# An antibody Fv against an Arm DNA-binding domain

The target was an Arm DNA-binding domain-containing protein from Sphingomonadaceae, possibly just one domain of it.

Target sequence: MPSDRPGLAGKTTILTYIQINAAKPREKAWTLSDSQSLYLVIQPNGSKLWRFNYRFLDKQKKLHLGGWPTISLAEARARRDEAKKKIANGIDPALDKKRARIAANGLPAMIGPVS

Starting heavy (HC) and light (LC) variable domains: VH: EVQLVQSGAEVKKPGASVKVSCKASGYTFKYYPMYWVRQAPGQGLEWIGEIYPYYGQTNFNEKFKSRATLTVDTSTSTAYLELSSLRSEDTAVYYCARPDEGIYWGQGTLVTVSS VL: DIQMTQSPSSLSASVGDRVTITCKASQNINNALAWFQQKPGKAPKGLIYSASTLQSGVPSRFSGSGSGTDFTLTISSLQPEDFATYYCQQLLRLPRTFGQGTKVEIK

Predicted complex (target, then binder):
Amino acid sequence: MPSDRPGLAGKTTILTYIQINAAKPREKAWTLSDSQSLYLVIQPNGSKLWRFNYRFLDKQKKLHLGGWPTISLAEARARRDEAKKKIANGIDPALDKKRARIAANGLPAMIGPVS
Amino acid sequence: EVQLVQSGAEVKKPGASVKVSCKASGYTFKYYPMYWVRQAPGQGLEWIGEIYPYYGQTNFNEKFKSRATLTVDTSTSTAYLELSSLRSEDTAVYYCARPDEGIYWGQGTLVTVSS
Amino acid sequence: DIQMTQSPSSLSASVGDRVTITCKASQNINNALAWFQQKPGKAPKGLIYSASTLQSGVPSRFSGSGSGTDFTLTISSLQPEDFATYYCQQLLRLPRTFGQGTKVEIK
Repeated sequence: MPSDRPGLAGKTTILTYIQINAAKPREKAWTLSDSQSLYLVIQPNGSKLWRFNYRFLDKQKKLHLGGWPTISLAEARARRDEAKKKIANGIDPALDKKRARIAANGLPAMIGPVS
Repeated sequence: EVQLVQSGAEVKKPGASVKVSCKASGYTFKYYPMYWVRQAPGQGLEWIGEIYPYYGQTNFNEKFKSRATLTVDTSTSTAYLELSSLRSEDTAVYYCARPDEGIYWGQGTLVTVSS
Repeated sequence: DIQMTQSPSSLSASVGDRVTITCKASQNINNALAWFQQKPGKAPKGLIYSASTLQSGVPSRFSGSGSGTDFTLTISSLQPEDFATYYCQQLLRLPRTFGQGTKVEIK
């Protein structure tokens, strides 16, 4: 366990299933942080939403990774790691997500909306 | 299905070390913690410690902190417990267990410490 | 350390009986409690996590309730295969501590 020392930039936070499951909504939205910029937003209405903060081309951005419990802690970590791989390869994961949605919706052989 | 398969029984002399392995399958190994627990003959369960494979972070029961080492090999999805300076009272069945979203146990590894 | 105290230490019951086992934590542990079954010579088997969530593959006759410091495992209709020792464990604080166990014997 890292000690609380002067000059240590933030300690590594490892979110647990127990913390998520016990989290209750508050008057305002609040968050629980995992490591590597993954966090869970607890909304006043009780929804729990995964987000990942990142930098791309010197801009601060955030990526939405889905909602708890449909998206588990393990799956949220996996989605964050996939986003990090895209960033390392020069791909903005948010823009790639939009391109995939646009391509799926524009396929000529498809009937009806893509959800 | 989650499965944890442990290495076979060990017989050791006092003062030696033992290394028990726990090979995981059926889930993404690096995203879940692994507990180590022991049970001496006719006794209850005793938590030794835990490891978070993604960061290698560990937490220990103070009783074992000076003699226990927890490691992982994520490429083989295997966790290891090494217990050094063995004494006769370390004779027990040693278990790995994966918590979070259910708790799954290995089959156990009997370690016998005798002269 | 959070002490986990189970009651009773042992009990005898007949097939079909409703069995209740309690677990008390020395401090508030919210819902961070698990129940395990262990048969002689076997590894523990998870039954309940988060105090009341039934683990996949566990029969519905098992249920858990409680929060804070007082928790209960219930077997609604005891079966011959339920002869075992039952443990609770708190997972909120370090070290992760277990109850001393409750042995259930089938008459």

The site combined two helical patches, Y17 to A22 and A74 to K84, with nearby residues including I14, S35 and Q36. Initially, the HC reached both patches, while the LC met Y17, I18 and N21. Numbering runs sequentially along each chain.

All structures and binding effects here were predicted, not measured. Each trial mutated the best design so far, called the reference, and was compared with it.

## Trial 1: HC N59Q/E101D and LC Y49F

These mutations were computed to be highly unfavorable. HC E101 and framework residue LC Y49 had both touched target Y17, while HC N59 had no stable partner. Although conservative, the changes left no reliable binding pose, so the cause was unclear.

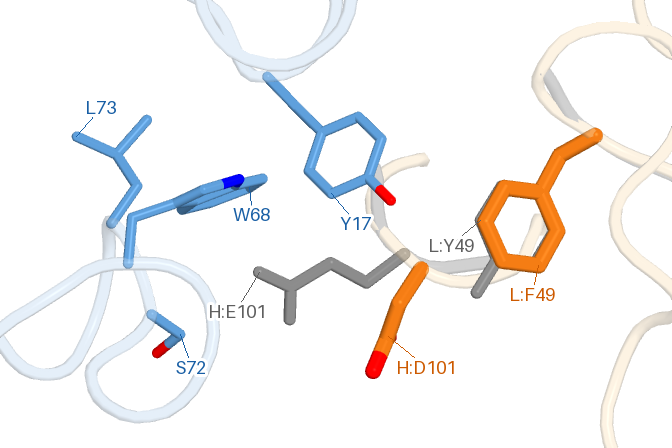
HC E101D and LC Y49F overlaid on the reference pose near target Y17, with old side chains gray, new ones orange and target residues blue. Here and below, any dashes link polar atoms that lie close in one sampled model; the text follows the consensus of the predictions, so the two can differ.

## Trial 2: HC Y32F/Y55G

The modelled interface deteriorated sharply, and the pose became uncertain. HC Y32 had touched target A74. HC Y55 had covered target T12, I14, S35 and Q36 and hydrogen-bonded to S35, work that glycine has no side chain to do.

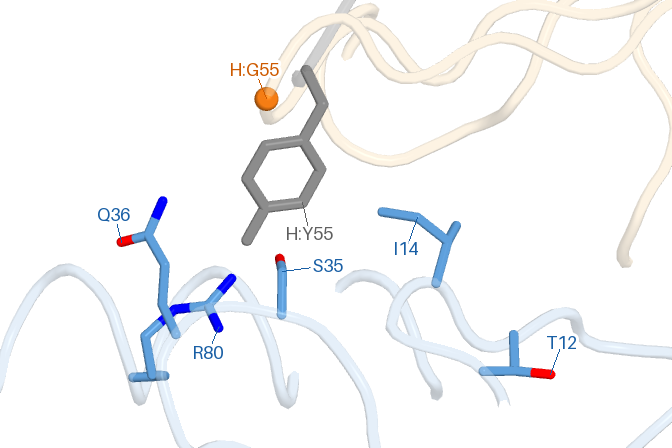
HC Y55G beside target T12, I14, S35 and Q36.

## Trial 3: LC L91E/L94P

This variant was expected to be a stronger binder and became the reference. In CDR-L3, E91 rested against target I18, which leucine had only grazed, perhaps using its methylene groups. Position 94 had no stable contact before or after, though proline may have stiffened the loop. The gain came despite looser packing at HC Y31 and LC Y49.

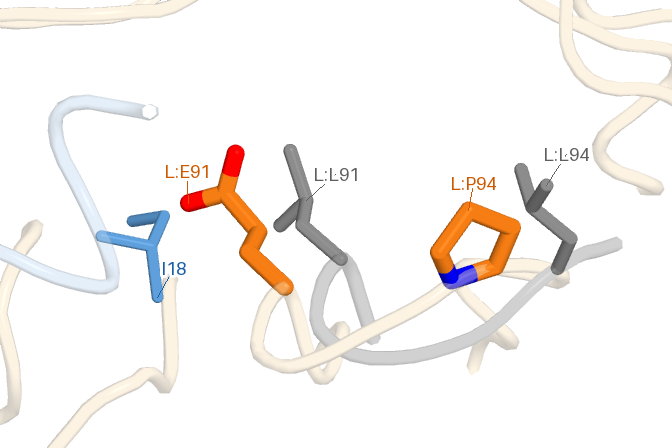
LC L91E/L94P with target I18.

## Trial 4: HC Y31A/Y55I/D100E

A much weaker binder was expected, with no dependable pose. In CDR-H1, Y31 had lain against target A74, R77 and A78 and hydrogen-bonded to D81. HC Y55 had bonded to target D34, S35 and R77, and HC D100 had touched Y17. Neither alanine nor isoleucine could replace a tyrosine hydroxyl.

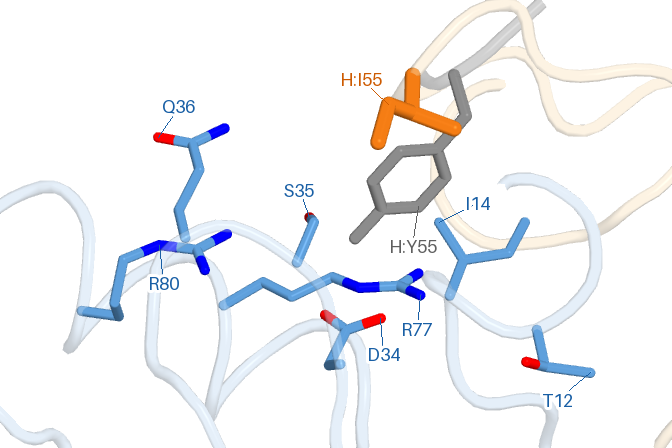
HC Y55I near target I14, D34, S35 and R77.

## Trial 5: HC Y31L and LC N30I

The pair was computed to be strongly unfavorable and could not be placed reliably. Leucine kept hydrophobic bulk at HC 31 but offered no side-chain hydrogen bond to target D81. Isoleucine replaced a polar residue that had touched target A22.

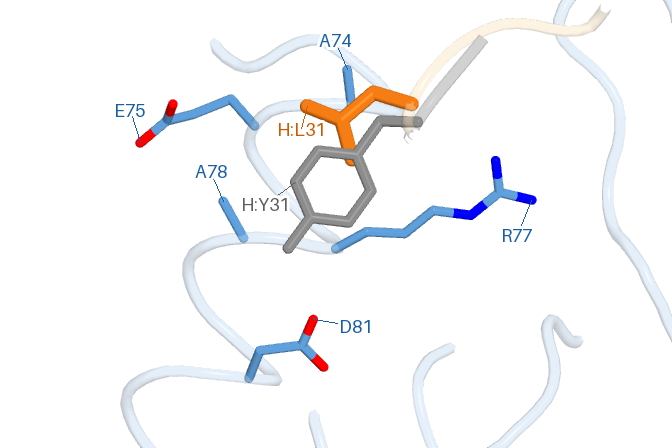
HC Y31L overlaid on the reference pose near target A74, R77 and D81.

## Trial 6: HC Y31I/Y55I and LC Y49D/E91L

Here the modelled interface deteriorated severely, leaving no clear pose. Both HC tyrosines gave up their rings and hydroxyls, plausibly the main cost. LC Y49 had only brushed target Y17, and LC E91 had contacted I18.

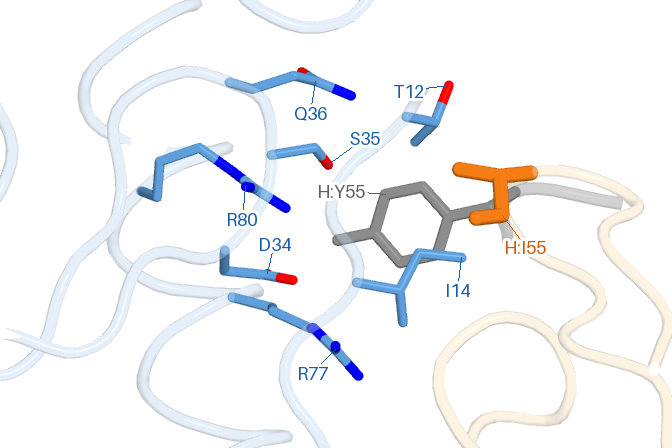
HC Y55I overlaid on the reference pose near target D34, S35 and R77.

## Trial 7: HC Y31K and LC N30S/Y49N

This design was expected to bind far more weakly, and its placement was unresolved. Lysine at HC 31 could in principle pair with target D81, but lacked a flat ring and brought positive charge near R77. The LC mutations shrank side chains beside target A22 and Y17.

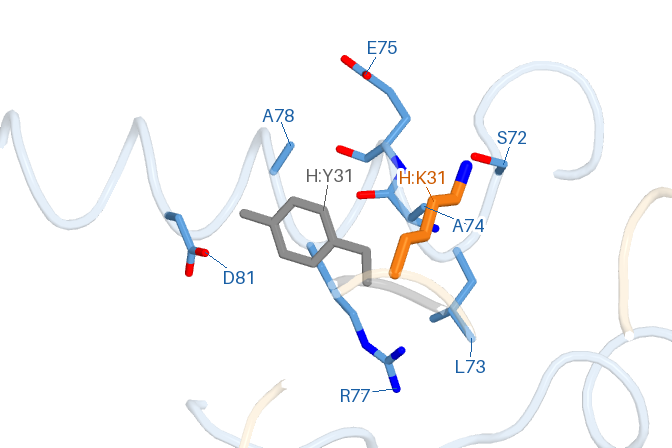
HC Y31K overlaid on the reference pose near target R77 and D81.

## Trial 8: HC D100N and LC N31L/S50Y

The combination was computed to be very unfavorable and gave no trustworthy pose. LC N31 and S50 had both hydrogen-bonded to target N21. Leucine's side chain could not do so, and tyrosine may have been too large. HC D100N also removed a charge beside target Y17.

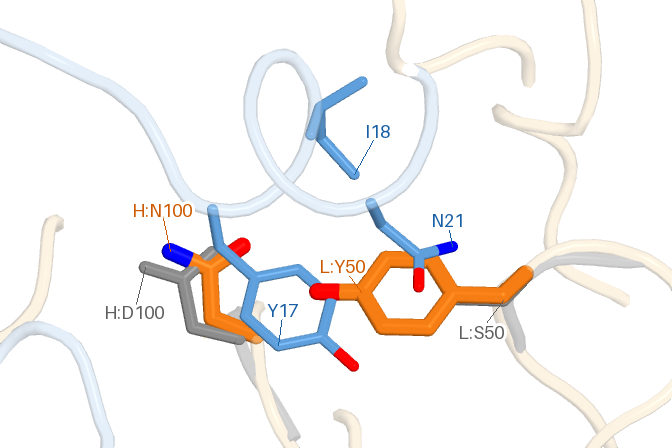
LC S50Y and HC D100N overlaid on the reference pose near target Y17, I18 and N21.

## Trial 9: HC Y31E/Y32H/Y55H and LC A32V

The modelled interface deteriorated greatly, with no settled pose. Glutamate at HC 31 may have been repelled by target D81. Histidines offered shorter reach where tyrosines had met target A74 and S35, while LC A32V added bulk near I18.

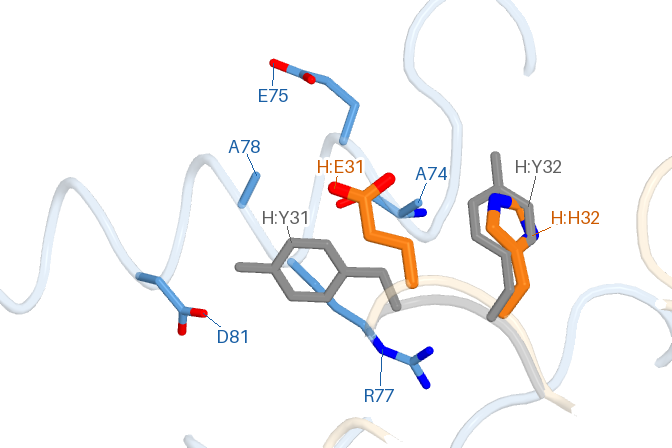
HC Y31E/Y32H overlaid on the reference pose near target A74, R77 and D81.

## Trial 10: HC Y31N/D100V

These changes were expected to give a far weaker binder, and the pose was again uncertain. Asparagine could hydrogen-bond but was probably too small to span target A74 to D81 as tyrosine had. Valine removed the carboxylate next to target Y17.

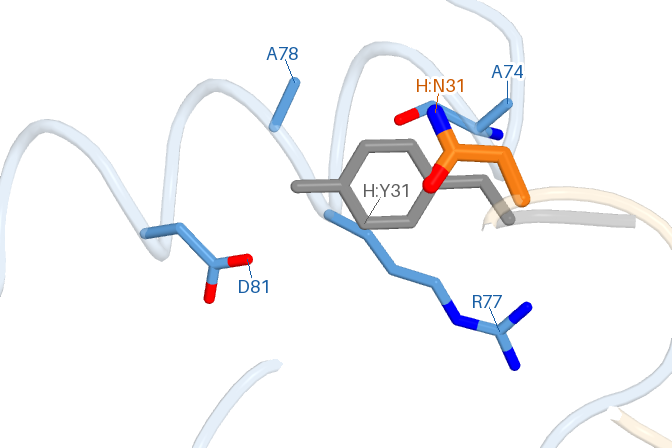
HC Y31N overlaid on the reference pose near target A74, R77, A78 and D81.

## Trial 11: HC P33N/Y52V/Y54R

The modelled interface improved greatly, making this the new reference. Where proline had no stable contact, HC N33 hydrogen-bonded to target R77 and the L15 backbone. In CDR-H2, V52 kept target I14 and exchanged T16 for R77, while R54 turned a hydrogen bond with D81 into a salt bridge.

The pose shifted too. HC Y55 left target I14 and S35 to bond with D81, HC Y31 regained its packing against D81, and HC E50 reached I14. Better polar pairing probably helped, but no mutation was tested alone.

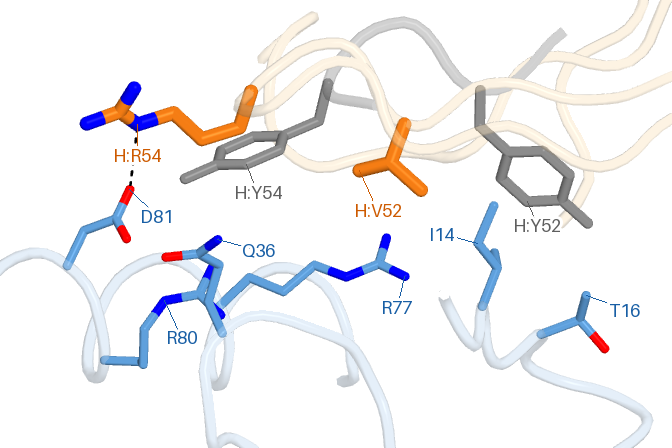
HC Y54R/Y52V with target I14, T16, R77 and D81.

## Trial 12: HC N33Y/Q57K/E101D and LC A32V

This set was computed to be highly unfavorable, yielding no credible pose. Tyrosine may have crowded the space where HC N33 bridged target L15 and R77. HC Q57 and E101 had hydrogen-bonded to target S35 and Y17, respectively, and LC A32 had skimmed I18 and A22.

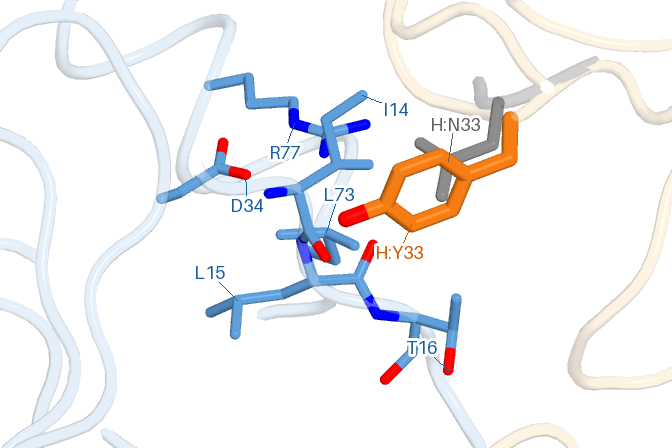
HC N33Y overlaid on the reference pose near target L15 and R77.

## Trial 13: LC N30F/N31T/A32I/L92V

A weaker binder was expected. LC F30 lost asparagine's contacts with target A22 and K24, including a hydrogen bond to the A22 backbone, and T31 loosened against A22. LC I32 gained packing against target I18 and Q19, V92 bonded to Q19 through its backbone, and CDR-H3 added contacts, but these apparently did not compensate.

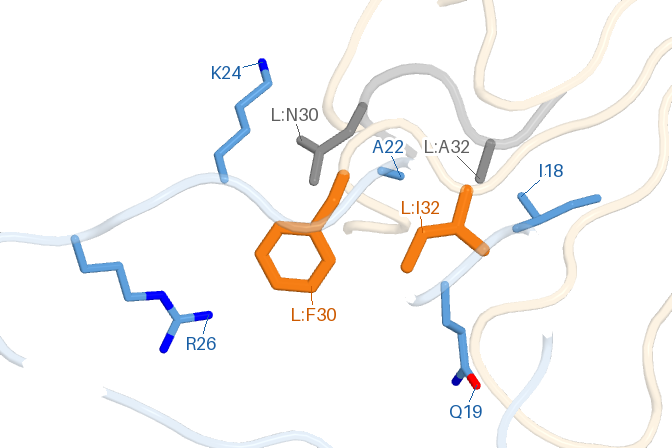
LC A32I/N30F with target I18, Q19, A22 and K24.

## Trial 14: LC E91L/R93E/R96Y

The modelled interface was essentially unchanged, so the reference stayed. LC L91 kept the target I18 contact, and E93 came only lightly against G7 and Q19. LC Y96 traded arginine's contacts with target T16 and the I14 backbone for a hydrogen bond to Q19, while LC Y49 lost I18.

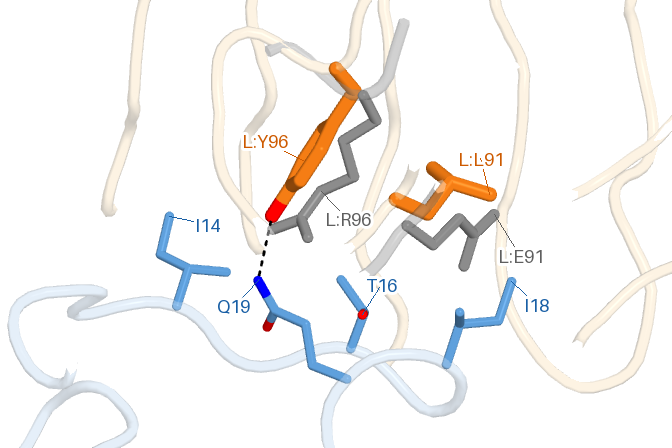
LC R96Y/E91L with target I14, T16, I18 and Q19.

## Trial 15: HC P99I/E101D and LC E91L/R96Y

These mutations were computed to be favorable and were carried forward. LC L91 and Y96 met target I18 and Q19 as in the previous trial. In CDR-H3, I99 newly grazed target I18, while D101 stayed against Y17 without glutamate's hydrogen bond. The difference from trial 14 pointed to the HC pair or to keeping LC R93, though the contacts did not explain it.

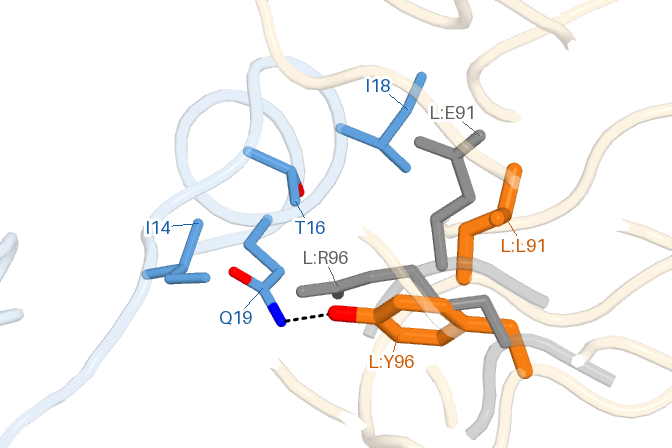
LC E91L/R96Y beside target I14, T16, I18 and Q19.

## Trial 16: HC V52Y and LC Y96R

Restoring these starting residues was expected to give a much weaker binder. HC Y52 added target S35 and a hydrogen bond to R80, but HC R54 lost its packing against D81, perhaps displaced by the ring. LC R96 gave up the bond to target Q19 and only brushed I14 and T16.

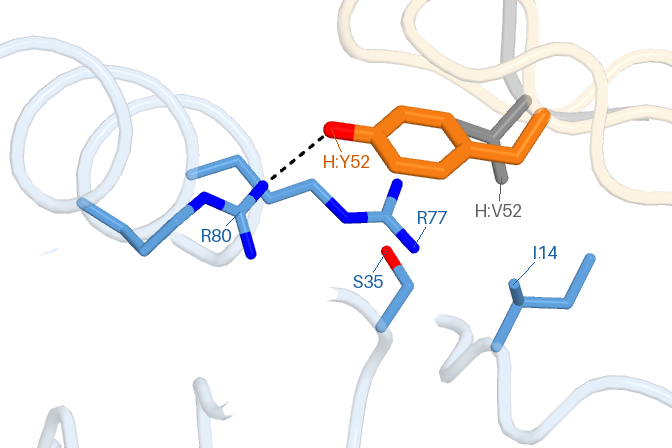
HC V52Y with target I14, S35, R77 and R80.

## Trial 17: HC N33G/D100V and LC N30W

The modelled interface deteriorated drastically, and no pose was convincing. The mutations removed asparagines that had hydrogen-bonded to target L15, R77 and A22, along with the aspartate beside Y17. Glycine and tryptophan were probably poor substitutes for those compact amides.

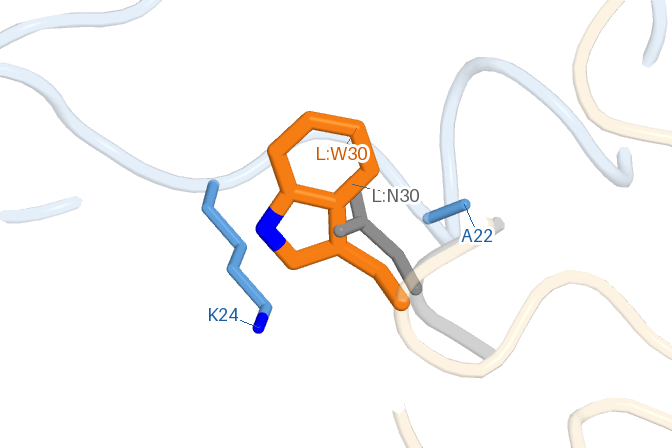
LC N30W overlaid on the reference pose near target A22 and K24.

## Trial 18: HC D101G and LC N31R/P94K

This variant was computed to be strongly unfavorable. HC G101 kept little contact with target Y17, a plausible cost of losing the side chain. LC R31 swapped packing against target A22 for a hydrogen bond to the N21 backbone, and K94 lost proline's faint contact with Q19.

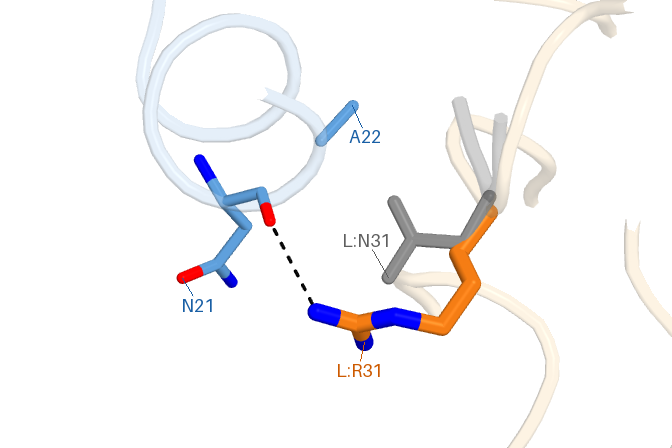
LC N31R with target N21 and A22.

## The resulting design

The best design came from trial 15. It carried HC P33N/Y52V/Y54R/P99I/E101D and LC L94P/R96Y, with LC 91 back at leucine. Its interface was confidently modelled, and it was expected to be a much stronger binder than the start.

Final sequences: VH: EVQLVQSGAEVKKPGASVKVSCKASGYTFKYYNMYWVRQAPGQGLEWIGEIVPRYGQTNFNEKFKSRATLTVDTSTSTAYLELSSLRSEDTAVYYCARIDDGIYWGQGTLVTVSS VL: DIQMTQSPSSLSASVGDRVTITCKASQNINNALAWFQQKPGKAPKGLIYSASTLQSGVPSRFSGSGSGTDFTLTISSLQPEDFATYYCQQLLRPPYTFGQGTKVEIK

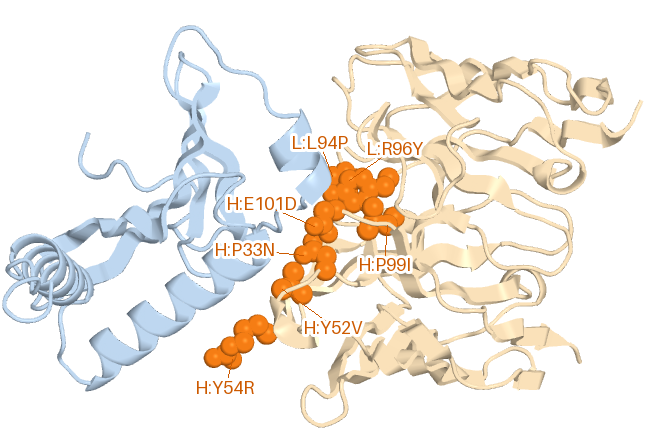
The final complex, with the target pale blue, the binder pale orange and side chains differing from the start as orange spheres.

## What this target wants

Because mutations always came in groups, these preferences are inferences. Around target R77 and D81, the predictions favored tyrosines at HC 31 and 55, arginine at HC 54 for a salt bridge, and asparagine at HC 33 to link R77 with the L15 backbone. Compact HC V52 suited target I14, with HC Q57 bonding to S35.

On the other helix, they favored acidic HC 100 and 101 beside target Y17, and LC Y49 against Y17 and I18. LC 91 accepted leucine or glutamate against I18. Small polar LC N30, N31 and S50 suited the N21 to K24 stretch, and LC Y96 supplied a hydrogen bond to Q19.

The predictions argued against replacing HC Y31, Y55, N33 or D100, or putting bulky groups at LC 30, 31 or 50. Added contacts did not reliably improve predicted binding when existing ones were sacrificed.